Researcher: The target is a bacterial metal-sensitive transcriptional repressor.

Target sequence: MAEKNLPAAEAGGCCRRKETPRSEELQADLQKRLNRVIGQLGGIKTMIDDNRYCGDVLTQLAAAESAVHSISALMLQNHLETCVVEQIRRGNVEVVDEVMQLMKKFSR

Starting binder: MTKEELRRRIEAINEEYFGPERIGKLTQEEYREFLDRTRDLLKEALRGSDDQDEELTDLARRILVEELEYFKAQR

Predicted structure:
């Protein structure tokens, strides 16, 4: 299955695949945070199935949103400290456009 | 553009949007404008310098990281 450089043409960011892997500590932290969000969402589904008060459900939805936002901030910080610096050193100043678009996208 | 000039110009932009005369939180449109102006300034600075200018590159990176703090506050 694998293979290879699959739909390599997905233009989603400055590096489709990182040239330097994330540290093991960051990888573990990101996975732990994602697993916690998955658990939060599972709990929310149960609350909805149980017809719990909408205010309580909304409070839990807000917590999940905050957790996802924190993950986005960690990803963006890592992106800035690794890929963006590398692209600037290569003369690709257009990466600044990408960073600003990401910040706009996540600032809802 | 020199590092000193970039610092001066970014501080002027920051003062306009976050200075003591600013009342209230930025609107979404004001925040997008701030990002656009900062983007344009950073691109001007980086295009006008040697891509090996580590001090200018580091300042540009620090400016972007500082803006991440405001991003964290957007909800």

All structures and binding effects here are computed predictions, which only experiments could confirm.

What does Asp51Glu in the binder do to affinity for the target?

Modeller: It leaves predicted affinity about where it is. Binder Asp51 sits in a loop and only grazes target Arg89 and Gly91, as does the longer glutamate. Elsewhere, binder Glu54 loses its salt bridge to Arg89, while binder Arg32 is no longer near the like-charged target Arg108, changes that may offset each other. The starting design remains the incumbent.

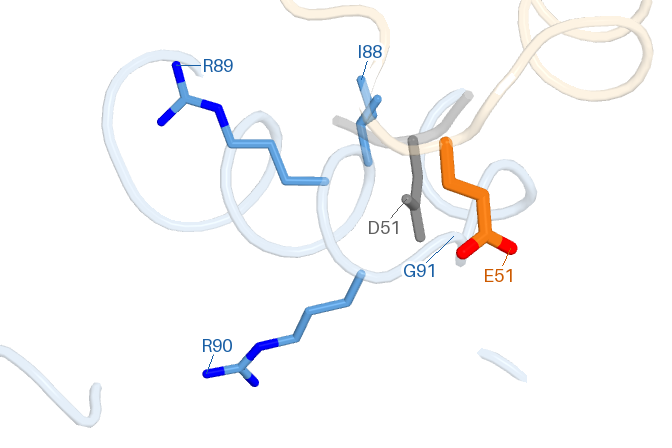
Asp51Glu is shown near target Arg89 and Gly91, with the old side chain gray, the new one orange and target residues blue. Throughout, dashed lines are the polar contacts of just the one model drawn; the text follows the consensus of the predictions, so the two can differ.

Researcher: If the incumbent acquires Phe71Leu, which direction does binding move?

Modeller: Sharply upward, the prediction says. In binder helix 3, Phe71 lies against target His69, Ser72, Ala73, Met103 and Phe106, with a backbone hydrogen bond to His69. Leucine keeps Met103 and Phe106, gives up the rest and reaches target Ser107. Binder Leu64 now meets target Val99, and binder Leu68 meets Phe106, so the smaller side chain may let the helix settle more closely. Phe71Leu is carried forward.

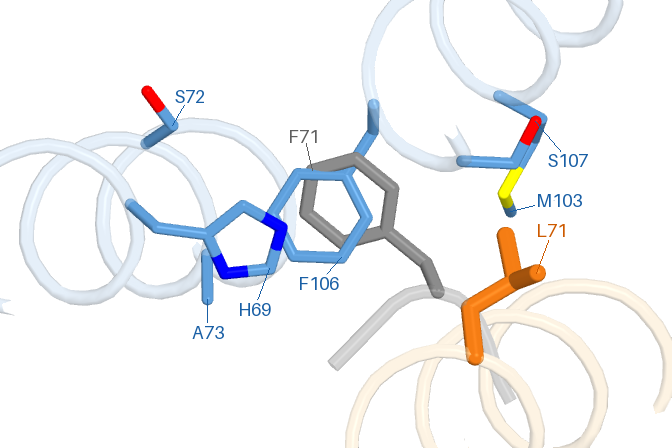
Phe71Leu is shown with target His69, Ser72, Ala73, Met103, Phe106 and Ser107.

Researcher: Will Lys43Arg let the binder engage the target more strongly?

Modeller: No, it is predicted to engage far less strongly. Lys43, in binder helix 2, forms salt bridges with target Glu94 and Asp97 and rests against Val96. Arginine preserves the charge, yet the variant cannot be placed reliably on the target, so there are no new contacts to explain the drop.

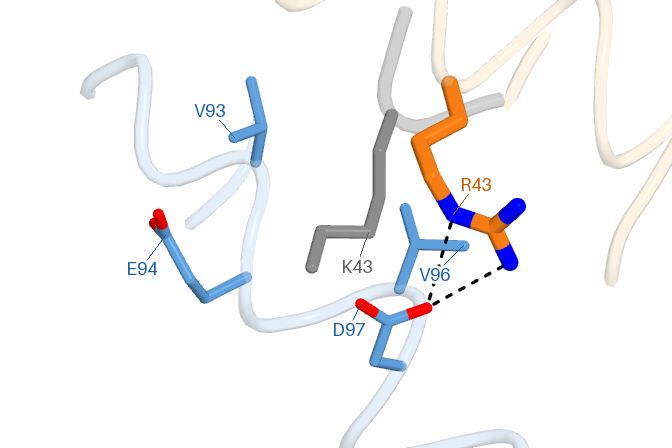
Lys43Arg is shown with target Val93, Glu94, Val96 and Asp97.

Researcher: Should Glu54Trp+Glu67Ile go into the affinity-maturation round?

Modeller: No; the pair badly undermines modelled binding. Both positions are in binder helix 3. Tryptophan still contacts target Arg89 but cannot make the salt bridge that Glu54 does, and isoleucine lies against target Met103, as Glu67 does. The lost charge pair is a plausible cost, though neither substitution is seen alone.

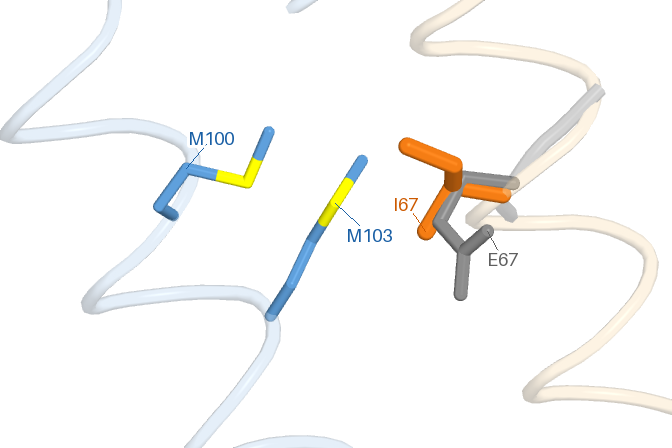
Glu67Ile is shown with target Met100 and Met103.

Researcher: Describe the binding consequence of Leu46Phe.

Modeller: A steep predicted decline. Leu46, in binder helix 2, nestles against target Ile88 and Val93. Phenylalanine reaches the same residues, but binder Arg47 loses both target Val93 and its salt bridge to Glu94, and binder Thr57 leaves Ile88. The larger ring may hold its neighbours off the target.

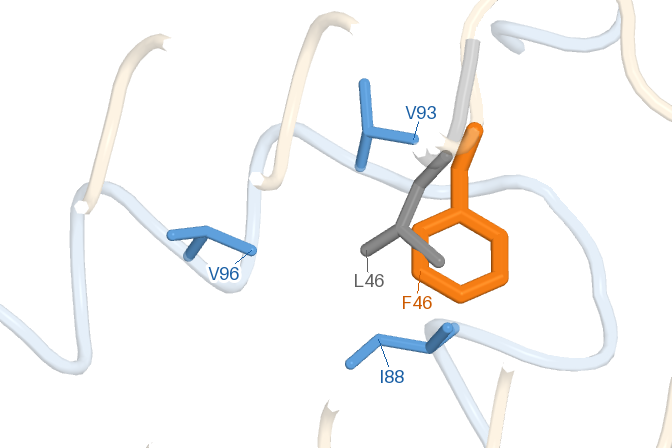
Leu46Phe is shown with target Ile88, Val93 and Val96.

Researcher: Tell me whether Leu46Ala binds better or worse than the incumbent.

Modeller: Much worse, by the prediction, and no dependable bound structure emerges. Alanine's methyl group is probably too short to cover target Ile88 and Val93 as leucine does, which would leave less hydrophobic surface buried.

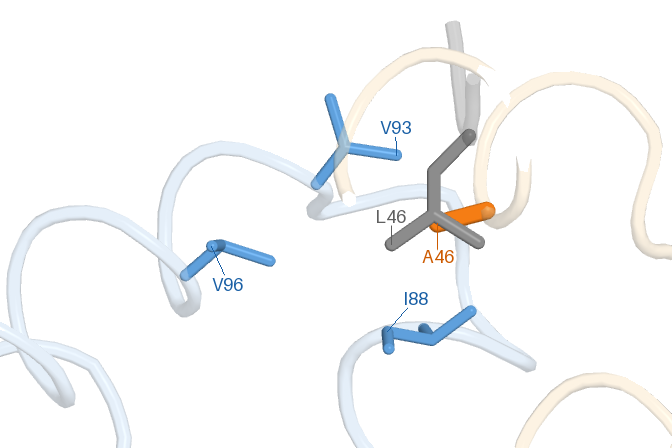
Leu46Ala is shown with target Ile88, Val93 and Val96.

Researcher: What does Leu68Asn do to affinity?

Modeller: It greatly reduces computed affinity. Leu68, in binder helix 3, sits among target Leu76, Gln77, Leu80 and Phe106, a mostly nonpolar patch. Where the variant would dock is uncertain, but burying an amide there would presumably strip away its water with little compensation.

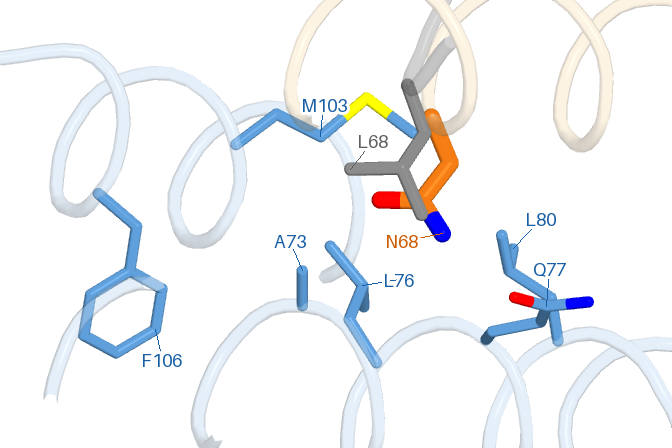
Leu68Asn is shown with target Leu76, Gln77, Leu80 and Phe106.

Researcher: Suppose the incumbent takes on Leu71Tyr. Which way does binding go?

Modeller: It is expected to go a long way down. Binder Leu71 contacts target Met103, Phe106 and Ser107, whereas tyrosine yields no trustworthy arrangement of the complex. Since phenylalanine also trails leucine here, the site seems to prefer a smaller aliphatic side chain to an aromatic ring.

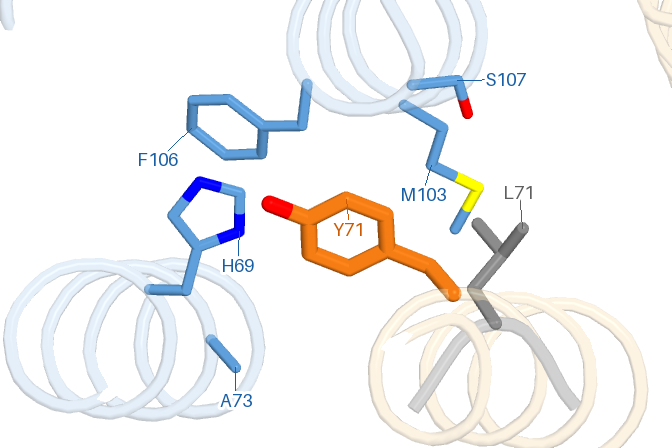
Leu71Tyr is shown with target His69, Ala73, Met103, Phe106 and Ser107.

Researcher: Will Leu68Phe make the binder hold the target more strongly?

Modeller: No, far less strongly in the model. The ring keeps leucine's partners and adds target Ala73 and Met103, while binder Lys72 gains a hydrogen bond to target Gln77. These contacts do not explain the loss; touching more of the target need not mean fitting it better.

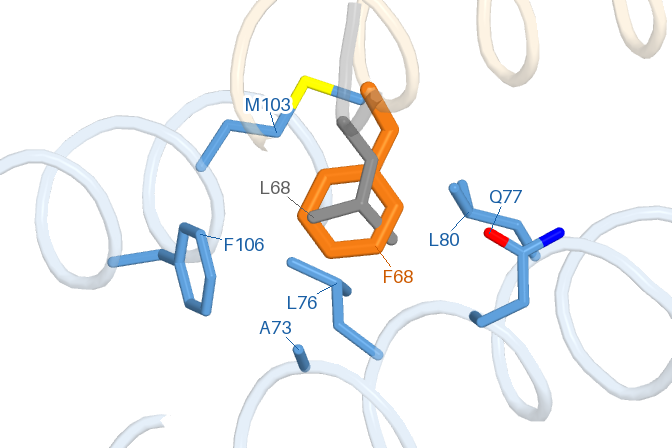
Leu68Phe is shown with target Ala73, Leu76, Gln77, Leu80, Met103 and Phe106.

Researcher: Does Arg47Ala belong in the affinity-maturation round?

Modeller: No; predicted binding suffers heavily. Arg47, in binder helix 2, lies against target Val93 and forms a salt bridge with Glu94. Alanine has no charge and only brushes Val93, so the loss probably reflects both reach and electrostatics.

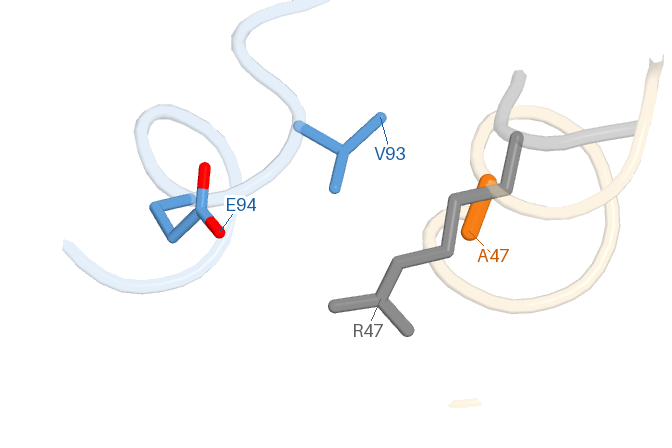
Arg47Ala is shown with target Val93 and Glu94.

Researcher: Sum up the binding consequence of Leu35Lys.

Modeller: A large computed decline. Leu35, in binder helix 2, rests on target Met100, Met103 and Lys104. The lysine variant has no well-defined binding position. A likely reason is that it brings a positive charge against nonpolar methionines and beside another lysine.

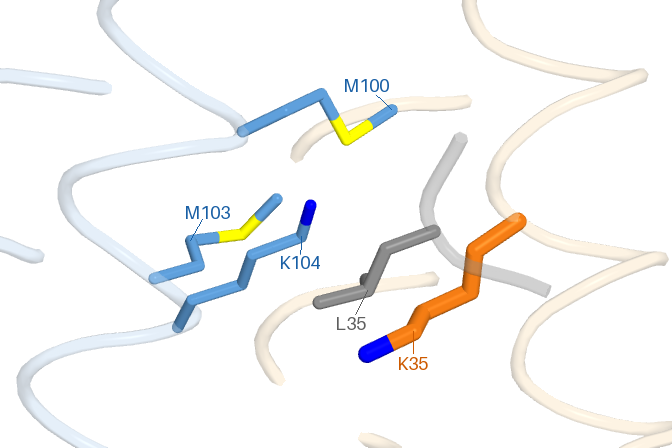
Leu35Lys is shown with target Met100, Met103 and Lys104.

Researcher: Does Arg32Asp leave binding better or worse than the incumbent's?

Modeller: Better, as modelled. Arg32, in binder helix 2, contacts target Lys104, putting like charges together. Aspartate still touches Lys104 and forms a salt bridge with target Arg108, while binder Gln28 gains a hydrogen bond to target Ser107. Reversing the charge appears to turn repulsion into attraction at this basic end of the target. Arg32Asp joins Phe71Leu in the incumbent.

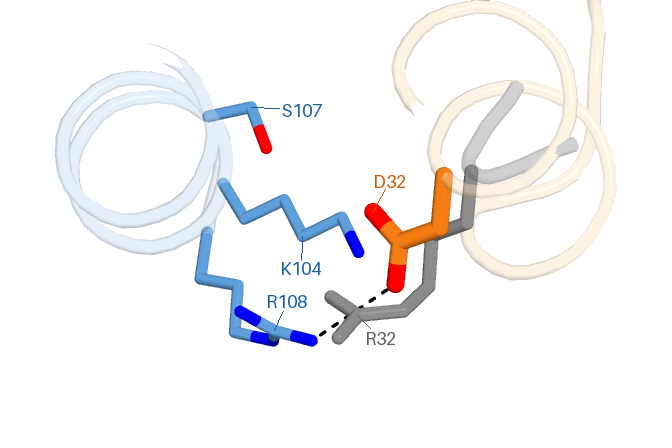
Arg32Asp is shown with target Lys104, Ser107 and Arg108.

Researcher: What happens to affinity with Leu46Val+Arg47Leu?

Modeller: Predicted affinity falls steeply. Valine retains target Ile88 and Val93 and adds Gly91, but binder Leu47 scarcely reaches Val93 and cannot replace arginine's salt bridge to target Glu94. Binder Lys43 also loses its bridge to Glu94 and picks up Val93. Given Arg47Ala, removing the arginine could be enough to explain this, so valine's own effect is unresolved.

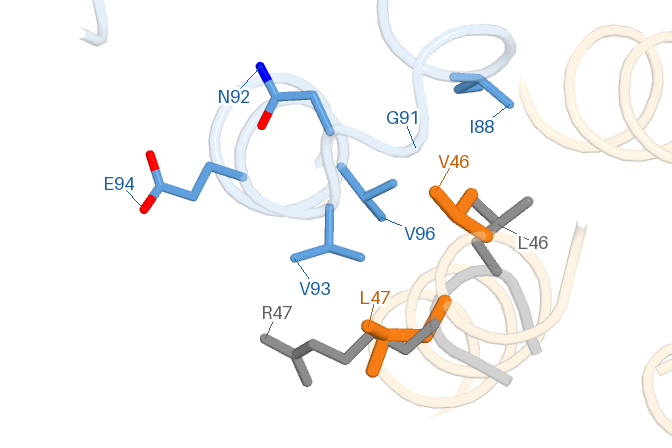
Leu46Val+Arg47Leu is shown with target Ile88, Gly91, Val93 and Glu94.

Researcher: If Leu46Tyr enters the incumbent, where does binding move?

Modeller: Far downward, according to the prediction. Tyrosine keeps leucine's contacts with target Ile88 and Val93, and binder Thr57 and Leu64 gain target Arg89 and Met103, respectively. However, binder Lys43 and Arg47 both lose their salt bridges to target Glu94, and Arg47 leaves Val93. As with phenylalanine, a ring here seems to disrupt the neighbouring charge pairing.

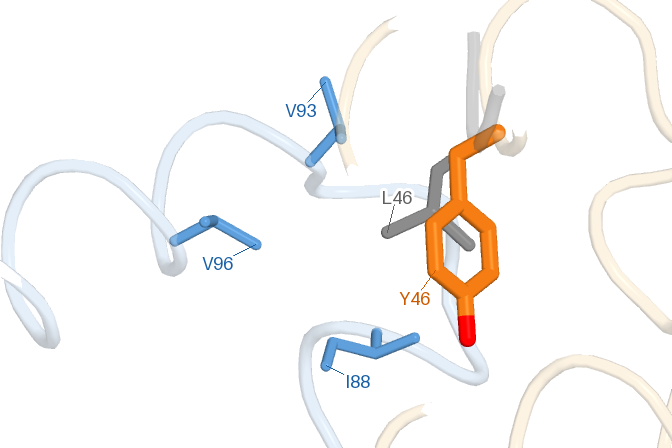
Leu46Tyr is shown with target Ile88, Val93 and Val96.

Researcher: Will Asp51Pro+Ala60Val let the binder engage more strongly?

Modeller: Yes, stronger binding is predicted. In the binder's loop, Asp51 only skims target Arg89, whereas proline settles against target Gly91, and binder Gln52 gains a hydrogen bond to the Arg89 backbone. In binder helix 3, Ala60 has no consistent target contact and valine just grazes target Ile88. Proline may stiffen the loop in a useful shape, but the credit cannot be divided between the substitutions. Both are carried forward.

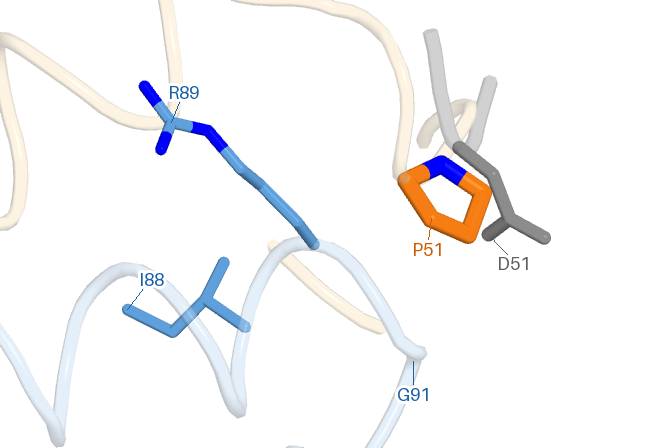
Asp51Pro is shown with target Ile88, Arg89 and Gly91.

Researcher: Should Lys43Gly+Leu64His be included in affinity maturation?

Modeller: It is optional; computed binding seems about unchanged. Glycine gives up lysine's salt bridge to target Asp97 and makes only glancing contact with Val93 and Val96. In binder helix 3, histidine keeps leucine's partners, target Leu80 and Val99. Binder Gln28 and Arg61 gain packing with target Arg108 and Glu81, respectively, and binder Arg39 is no longer near the like-charged target Lys104, but binder Leu35 and Thr38 lose target Met100. Gains and losses may balance, and the incumbent stays.

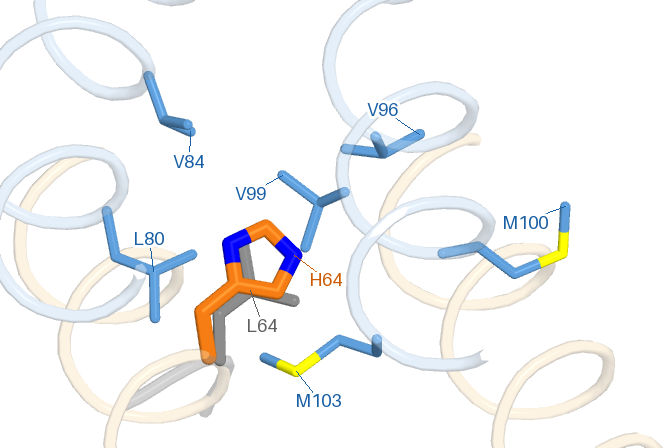
Leu64His is shown with target Leu80, Val84, Val96, Val99, Met100 and Met103.

Researcher: Briefly, what is the binding consequence of Lys43Ala+Leu64Ile?

Modeller: A severe decline in the model. Alanine also gives up the bridge to target Asp97 and hardly reaches Val93, while isoleucine keeps target Leu80 but loses Val99. Binder Arg47 loses its bridge to target Glu94, and binder Tyr31 and Val65 leave target Ser107 and Leu80, respectively. The previous variant tolerates losing Lys43, so isoleucine's branching near the backbone is a suspect, though the pairing leaves that open.

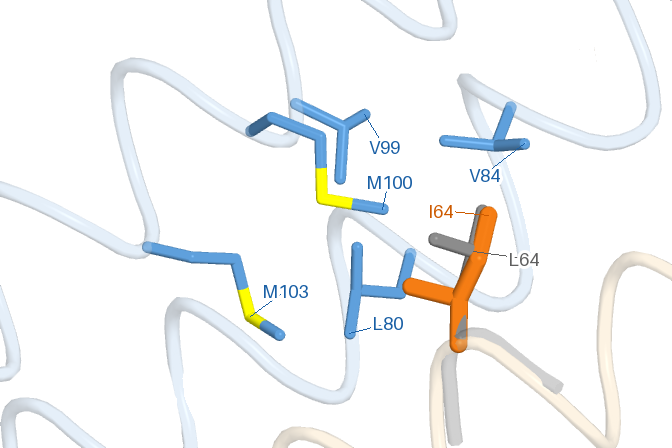
Leu64Ile is shown with target Leu80, Val84, Val99, Met100 and Met103.

Researcher: Is binding better or worse with Arg39Tyr+Leu68Phe?

Modeller: It is expected to be much worse. In binder helix 2, tyrosine keeps target Val96 and Met100 and adds Val99, but forfeits arginine's salt bridge to Asp97. Binder Leu35 and Thr38 lose Met100, and binder Leu42 loses Val96. Binder Phe68 again adds target Ala73, with binder Lys72 hydrogen bonding to target Gln77. Leu68Phe fares poorly alone, so the cost of Arg39Tyr itself is unknown.

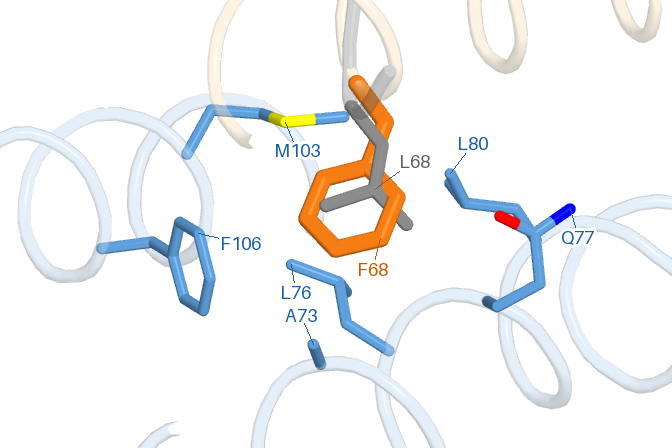
Leu68Phe is shown with target Ala73, Leu76, Gln77, Leu80, Met103 and Phe106.

Researcher: What does Val65Leu do to affinity?

Modeller: It leaves predicted affinity much the same. Val65, in binder helix 3, touches target Leu80, and leucine extends to Gln77 and Glu81 as well. Those added partners are polar and may offer little reward for a larger hydrophobic group. The incumbent keeps valine.

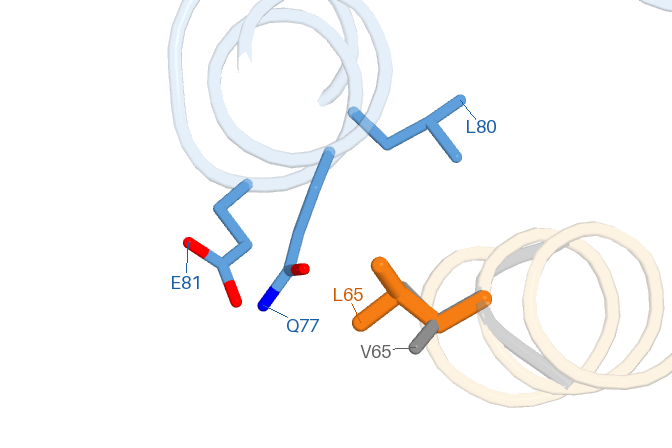
Val65Leu is shown with target Gln77, Leu80 and Glu81.

Researcher: Which design comes out best overall?

Modeller: The one carrying Arg32Asp+Asp51Pro+Ala60Val+Phe71Leu, which is predicted to bind far better than the start.

Its sequence is: MTKEELRRRIEAINEEYFGPERIGKLTQEEYDEFLDRTRDLLKEALRGSDPQDEELTDLVRRILVEELEYLKAQR

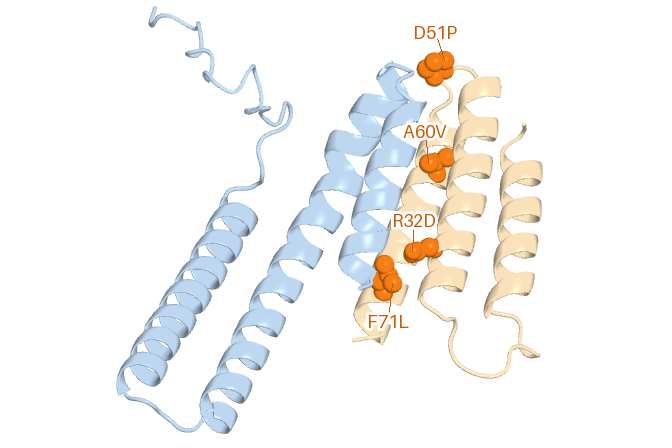
The whole final complex is shown with the target pale blue, the binder pale orange and side chains that differ from the start as orange spheres.

Researcher: What does this target want from a binder?

Modeller: The predictions favor medium-sized aliphatic side chains along its nonpolar helical surface. Binder Leu35 covers target Met100 and Met103; binder Leu46 meets target Ile88 and Val93; binder Leu68 sits among target Leu76, Leu80 and Phe106; and binder Leu71 rests on target Met103 and Phe106.

Around that core they favor complementary charges: acidic binder Asp32 and Asp36 facing target Arg108 and Lys104, and the long, basic binder Arg47 facing target Glu94. Binder Arg39 and Glu54 also pair with target Asp97 and Arg89, respectively, though no variant isolates their value. Proline at binder loop position 51 is favored together with valine at 60.

On the binder, the predictions argue against aromatic rings at 46, 68 and 71, alanine at 46 or 47, lysine at 35, asparagine at 68, and arginine at 32 or 43. They favor matching each site's size and charge while preserving its neighbours' contacts, over simply reaching more of the target.